Q: What is the target, and where is its binding site?

A: It is a GIY-YIG domain-containing protein from Aetokthonos hydrillicola, possibly just one domain. The site is a largely hydrophobic helical face with neighbouring loops and strand residues.

Q: Here is the target sequence: MYNNLSFSYVPFQTPSGNRYTYIAYLITPFTGFSHAAGNYMFAYKLPYGQWQVLYVGQTNDFAARFSNHHKLNSAIKKGATHILVRVNDNEIARKLEEFEMIAWLTPELNELLKYY

And here is the starting design, a 72-residue minibinder: VKSIYGPIKRYLGKYSKEEQIEQLEAWLDELADILAELEAMGPADAEVRDLYALASQYYKDTAELLAEVKAQ

Modelled complex:
């Protein structure tokens, strides 16, 4: 399901006191993801175990979302090397996590929310 | 649950007043929909209660910032 010969755990301690641990997978042409629901980020490594997060999202299906994601190519052009994922089946929880992560990490590729 | 007022203010600080108001109003609309959905589920489930508390705090913080921005 996941093509991970190598992965790492990336903990985030949020301003609201939440702790979320993501799994970071290297982006390759053969990297694939399951149909699990969850939160995700496009990012690259920084010194001292830090991460620069370029995009924050959530989905009910990782595999479907990453097969044609409009921001993935932009993230790669900006230096993204990994996709960080955290499985969560609860849509409301995913939306609240996404909201805080966007506000906190100020990811470059997330645009101002358009009202739809 | 701690406040996200500071993070939201820093995130929006690079945008115009009008853009800040538009974004804050969109976030409040989304948070209101989430709160209504949680209210419909009822208080029996601890996870629902925890999410309700978190969404309520995010709503309060966002609304406070909106009021401040409008008053500037």

How far can I trust the results?

A: Structures and outcomes alike are computed rather than measured, so experiments might disagree.

Q: Binder Trp27, in helix 2, rests against target Phe99. True or false: with isoleucine in place of Trp27, predicted binding is less tight than at the start.

A: True. Isoleucine still reaches Phe99, but contacts elsewhere with target Lys95, Ile102 and Leu112 are lost, so the large ring may support the surrounding interface. The start remains the parent, meaning the best design so far.

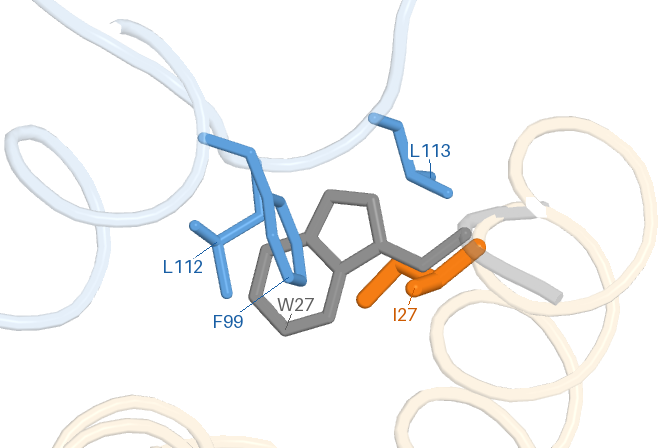
Isoleucine (orange) in place of binder Trp27 (gray), with target Phe99, Leu112 and Leu113 in blue. Throughout, dashed lines are the polar contacts of just the one model drawn; the text follows the consensus of the predictions, so the two can differ.

Q: Binder Tyr11 touches target Ile102 and Thr106, while Glu22 has no steady partner. Is histidine in place of Tyr11, with alanine in place of Glu22, a predicted improvement?

A: Yes, and this becomes the parent. His11 meets target Thr106 and Leu112. Nearby, binder Pro7 trades target Pro15 for Trp104, and binder Ile8 leaves Phe99 for a backbone hydrogen bond with Ala103. Helix 1 seems to settle differently, though neither substitution can be credited alone.

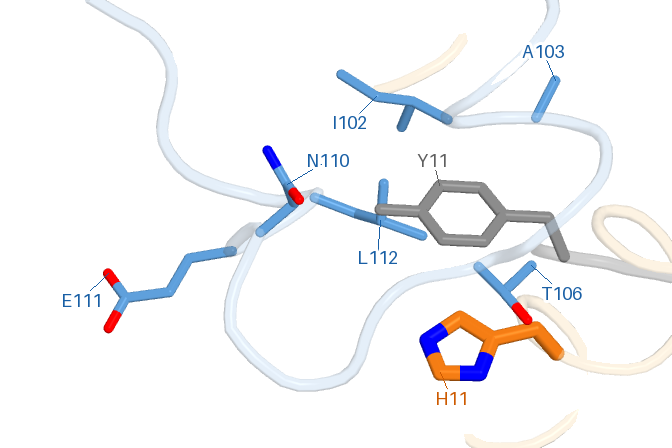
Histidine in place of binder Tyr11, with target Ile102, Thr106 and Leu112.

Q: Binder Tyr58 touches target Leu96, Phe99 and Glu100, hydrogen-bonding to the last; Ala26 and Ala44 make no lasting contact. Do valine in place of Ala26, glutamate in place of Ala44 and phenylalanine in place of Tyr58 leave the target bound more firmly?

A: Yes, more firmly in the prediction, and all three carry forward. Phe58 keeps the same neighbours without the hydrogen bond, Val26 reaches target Tyr115, and Glu44 stays unengaged. Added nonpolar contact may help, but the contributions cannot be separated.

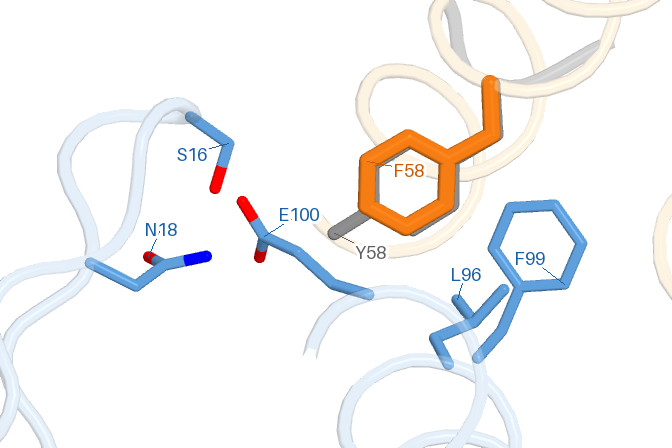
Phenylalanine in place of binder Tyr58, with target Leu96, Phe99 and Glu100.

Q: Binder Ala55, in helix 3, lies against target Leu96. State whether isoleucine in place of Ala55 is favourable or unfavourable.

A: Strongly unfavourable for predicted binding, with no reliable bound arrangement. There is probably too little room for a bulky, branched side chain.

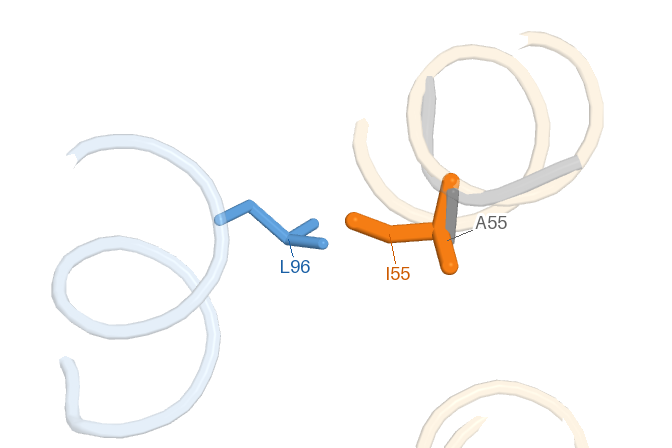
Isoleucine in place of binder Ala55, laid onto the parent's pose beside target Leu96.

Q: Binder Ile4, in the opening loop, contacts target Pro15, Phe99 and Glu100. What's the likely effect of phenylalanine in place of Ile4?

A: Likely no real change, so the parent stands. The ring keeps Pro15 and Phe99 and exchanges Glu100 for Ala103, while binder Glu37 loses target Ile92. One hydrophobic group apparently serves about as well as the other.

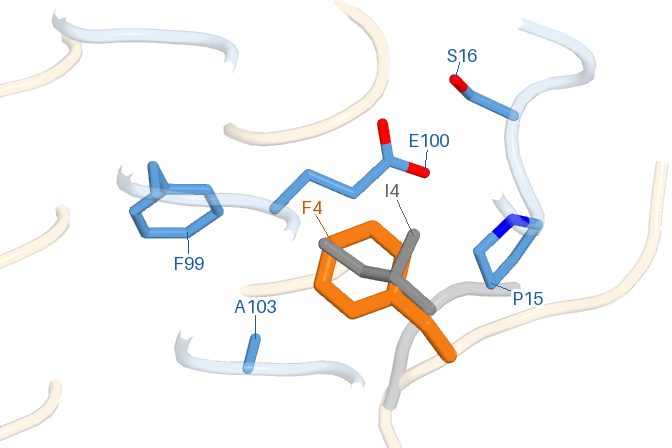
Phenylalanine in place of binder Ile4, with target Pro15, Phe99 and Ala103.

Q: Binder Ile8 touches target Ala103 and Thr106, His11 touches Thr106 and Leu112, and Phe58 touches Leu96, Phe99 and Glu100. Would leucine in place of Ile8, lysine in place of His11 and tyrosine in place of Phe58 be worth keeping?

A: No, predicted binding declines. Lys11 and Tyr58 keep those neighbours and add hydrogen bonds to the target's Pro107 backbone and Glu100, respectively. Leu8 still touches Ala103 but loses the backbone bond to it, along with Thr106. New hydrogen bonds may not repay the cost of taking polar groups out of water, though no single cause is isolated.

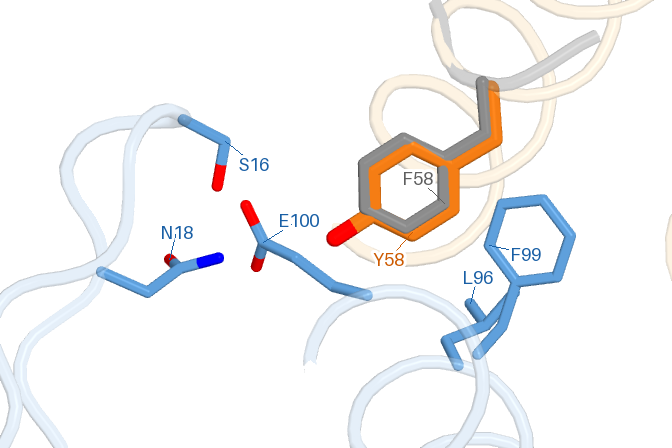
Tyrosine in place of binder Phe58, with target Leu96, Phe99 and Glu100.

Q: Back to binder Ile4, beside target Pro15, Phe99 and Glu100. True or false: the design with leucine in place of Ile4 binds less tightly than the parent.

A: False; modelled binding is roughly equal, and isoleucine stays. Leucine keeps the same partners, as might be expected of so similar a side chain. Elsewhere, contacts with target Pro15 and Ser16 appear and the Ala103 backbone bond goes.

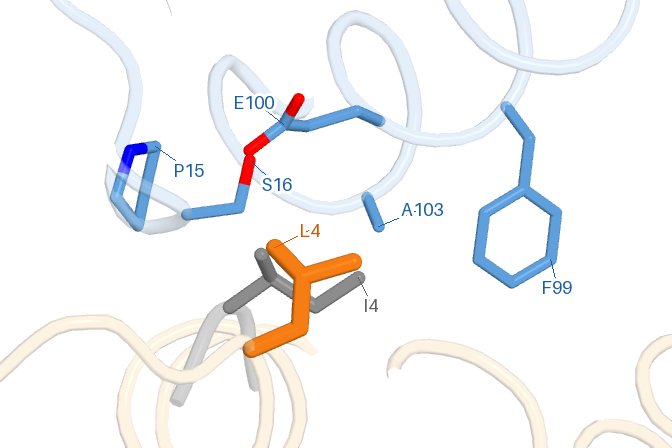
Leucine in place of binder Ile4, with target Pro15, Phe99 and Glu100.

Q: Binder Val26 leans on target Tyr115. Is methionine in place of Val26 predicted to improve on the parent?

A: No, it is roughly equal and is not kept. Methionine only grazes Tyr115, which suggests that this contact matters little.

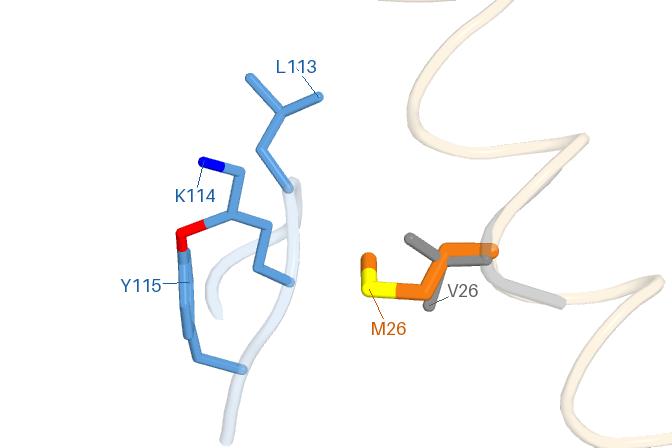
Methionine in place of binder Val26, with target Leu113, Lys114 and Tyr115.

Q: Binder Thr62, in helix 3, just brushes target Phe99. I'm curious whether serine in place of Thr62 holds the target more firmly.

A: Yes, according to the prediction, and this is the new parent. Serine also only brushes Phe99, so its own contact does not explain the gain. Binder Lys2 and Ile4 now meet target Ser16, Lys2 through a backbone hydrogen bond, while binder Pro7 and Ile8 release Trp104 and Ala103. Removing a methyl group may let the binder reseat.

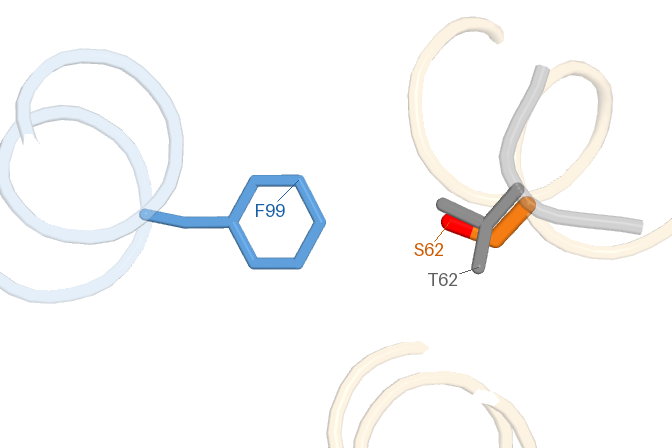
Serine in place of binder Thr62, with target Phe99.

Q: Binder Leu51 contacts target Ala93 and Leu96. Is asparagine in place of Leu51 favourable or unfavourable?

A: Neither; it is predicted to be neutral, and leucine stays. Asparagine keeps both partners and adds target Ile92, while binder Ile34 gains Leu96. This end of the interface may be exposed enough to accept a polar group.

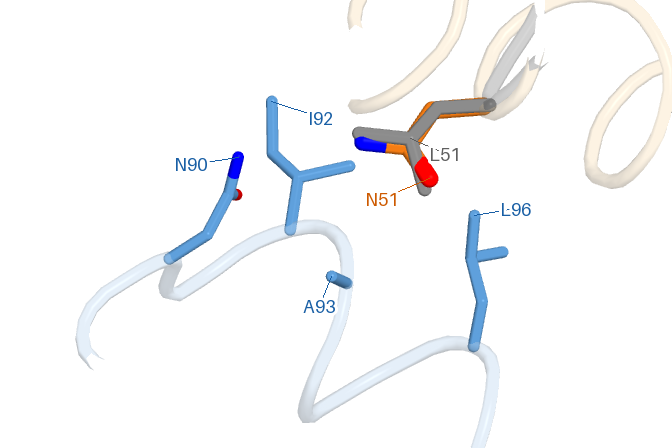
Asparagine in place of binder Leu51, with target Ile92, Ala93 and Leu96.

Q: Binder Tyr15 and Gln23 touch target Leu112, Gln23 hydrogen-bonds to the Leu113 backbone, and Phe58 covers Leu96, Phe99 and Glu100. What's the likely effect of aspartate in place of Tyr15, isoleucine in place of Gln23 and lysine in place of Phe58?

A: A large predicted loss, with no dependable placement of the binder. Putting charges against hydrophobic patches and removing a hydrogen-bonding side chain could all contribute.

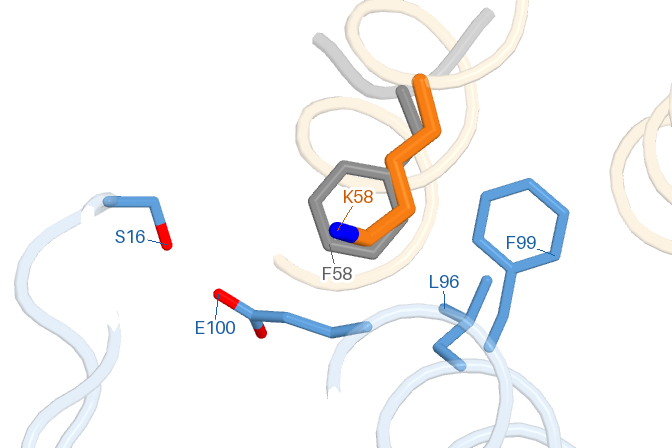
Lysine in place of binder Phe58, with target Leu96, Phe99 and Glu100.

Q: Binder Glu19, in helix 2, hardly reaches target Leu112. Would tyrosine in place of Glu19 be worth keeping?

A: No, computed binding declines. Tyrosine touches target Leu113 and Tyr116 and hydrogen-bonds to the Leu113 backbone. However, the binder's opening segment gives up contacts with target Pro15 and Ser16 for Ala103 and Trp104, which may outweigh the local gain.

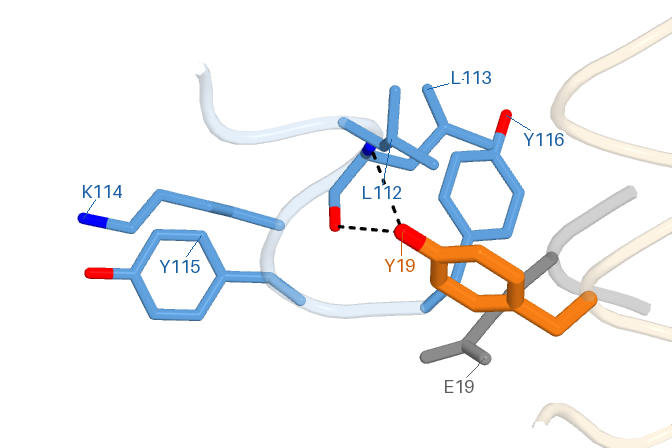
Tyrosine in place of binder Glu19, with target Leu112, Leu113 and Tyr116.

Q: Binder Leu38, in helix 2, sits against target Ile92. True or false: tryptophan in place of Leu38 weakens predicted binding.

A: True, and by a lot. Tryptophan still meets Ile92, but binder Val26 loses target Leu113, Leu31 loses Phe99, and Ile34 moves from Lys95 to Ile92. The bulky ring plausibly disturbs the fit along the whole helix.

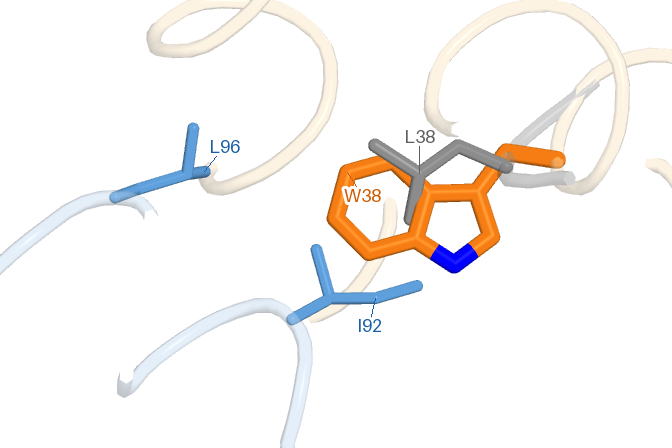
Tryptophan in place of binder Leu38, with target Ile92 and Leu96.

Q: Binder His11 now touches target Ala103 and Thr106, and Ala22 has no stable contact. Is reverting to tyrosine in place of His11 and glutamate in place of Ala22 a predicted improvement?

A: No, it is roughly equal, so the parent stands. Tyr11 adds target Ile102, Glu22 skims Leu113, and binder Phe58 gains Ser16. The pair's earlier benefit seems to depend on the surrounding sequence.

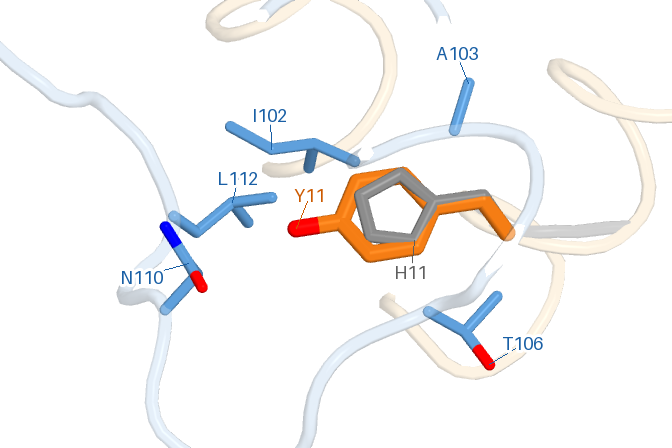
Tyrosine in place of binder His11, with target Ile102, Ala103 and Thr106.

Q: Binder Pro7, in helix 1, contacts target Pro15. Does valine in place of Pro7 leave the target bound more firmly?

A: No, about as firmly in the model, and proline stays. Valine keeps Pro15 and adds target Ala103 and Trp104, but these extra contacts apparently bring little.

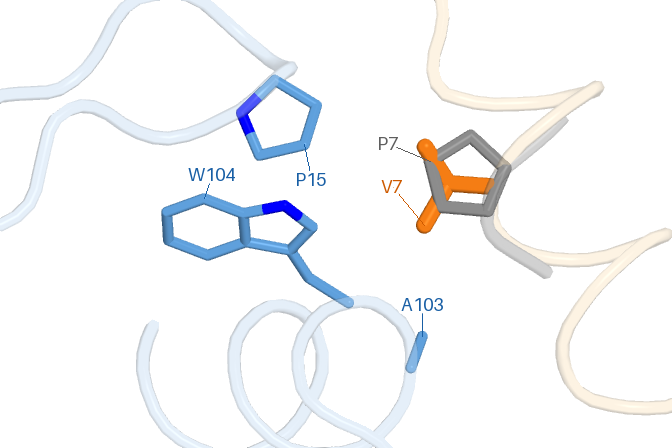
Valine in place of binder Pro7, with target Pro15, Ala103 and Trp104.

Q: Binder Gln23 touches target Leu112 and hydrogen-bonds to the Leu113 backbone. State whether methionine in place of Gln23 is favourable or unfavourable.

A: Unfavourable, as modelled. Methionine touches both leucines but lacks the amide for that bond, a likely cost. The binder's opening segment also sheds contacts with target Ser16 and Phe99 in favour of Ala103 and Trp104.

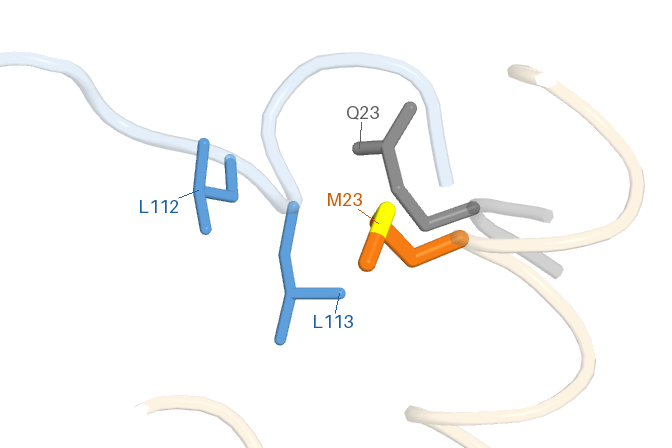
Methionine in place of binder Gln23, with target Leu112 and Leu113.

Q: Binder Glu19 grazes target Leu112, Leu54 touches Leu96, and Phe58 spans Leu96, Phe99 and Glu100. What's the likely effect of methionine in place of Glu19, threonine in place of Leu54 and valine in place of Phe58?

A: A large loss in expected binding. Met19 reaches target Leu113 and Thr54 keeps Leu96, but Val58 retains only Phe99, and binder Lys2 lets go of Ser16. Thinner hydrophobic cover of the target helix is a plausible cause, though the substitutions are not separated.

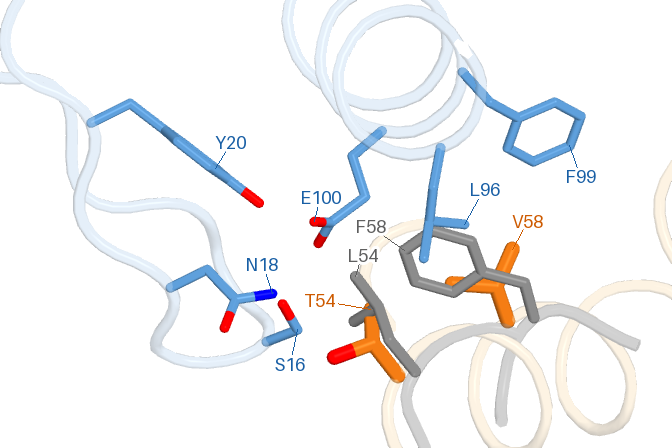
Valine in place of binder Phe58 and threonine in place of Leu54, with target Leu96, Phe99 and Glu100.

Q: Binder Tyr5 has no consistent contact, Pro7 meets target Pro15, and Tyr15 meets target Leu112. Would proline in place of Tyr5, phenylalanine in place of Pro7 and tryptophan in place of Tyr15 be worth keeping?

A: No, predicted binding falls sharply. Phe7 adds target Trp104 and Trp15 adds Leu113, while Pro5 stays unengaged. Binder Lys2 loses its Ser16 bond, and Ile4 loses Ser16 and Phe99. Moving a proline and adding bulk may together distort the opening segment.

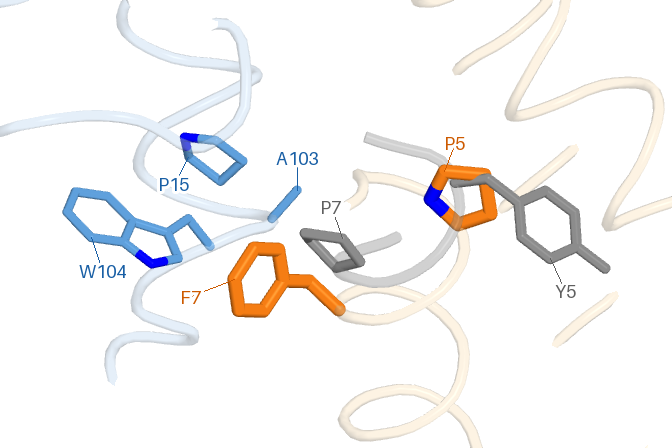
Phenylalanine in place of binder Pro7 and proline in place of Tyr5, with target Pro15, Ala103 and Trp104.

Q: Which design is best overall?

A: The one carrying His11, Ala22, Val26, Glu44, Phe58 and Ser62. It is predicted to bind far better than the start, with a confidently modelled interface. Its sequence is: VKSIYGPIKRHLGKYSKEEQIAQLEVWLDELADILAELEAMGPEDAEVRDLYALASQFYKDSAELLAEVKAQ

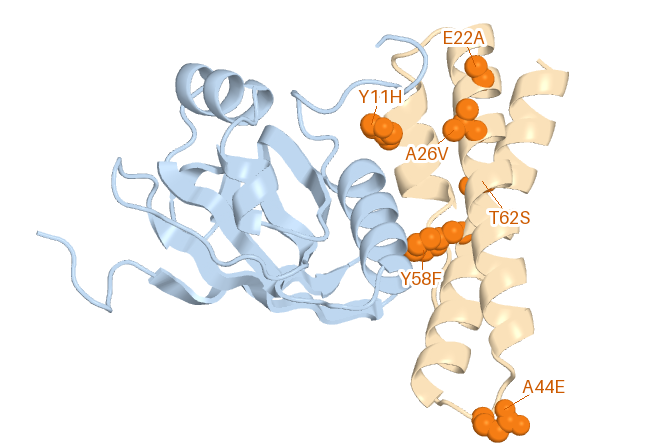
The final complex, target pale blue and binder pale orange, with side chains that differ from the start as orange spheres.

Q: What does this target want from a binder?

A: The predictions favour well-fitted hydrophobic cover of target Ile92, Leu96 and Phe99. On the binder, that means large rings at Trp27 and probably Phe58, a small residue at Ala55, and medium side chains at Leu38 and perhaps Leu54. Serine is preferred to threonine at 62. At the edges, they favour hydrogen bonds to the target backbone, from binder Gln23 to Leu113 and possibly from Lys2 to Ser16.

Binder positions 4, 7, 26 and 51 tolerate the single substitutions tried. The predictions argue against extra bulk at 38 or 55, tyrosine at 19, losing the amide at 23, and combinations that put a charged or small residue at 58. Extra contacts alone do not make a better design, especially when others are lost in exchange.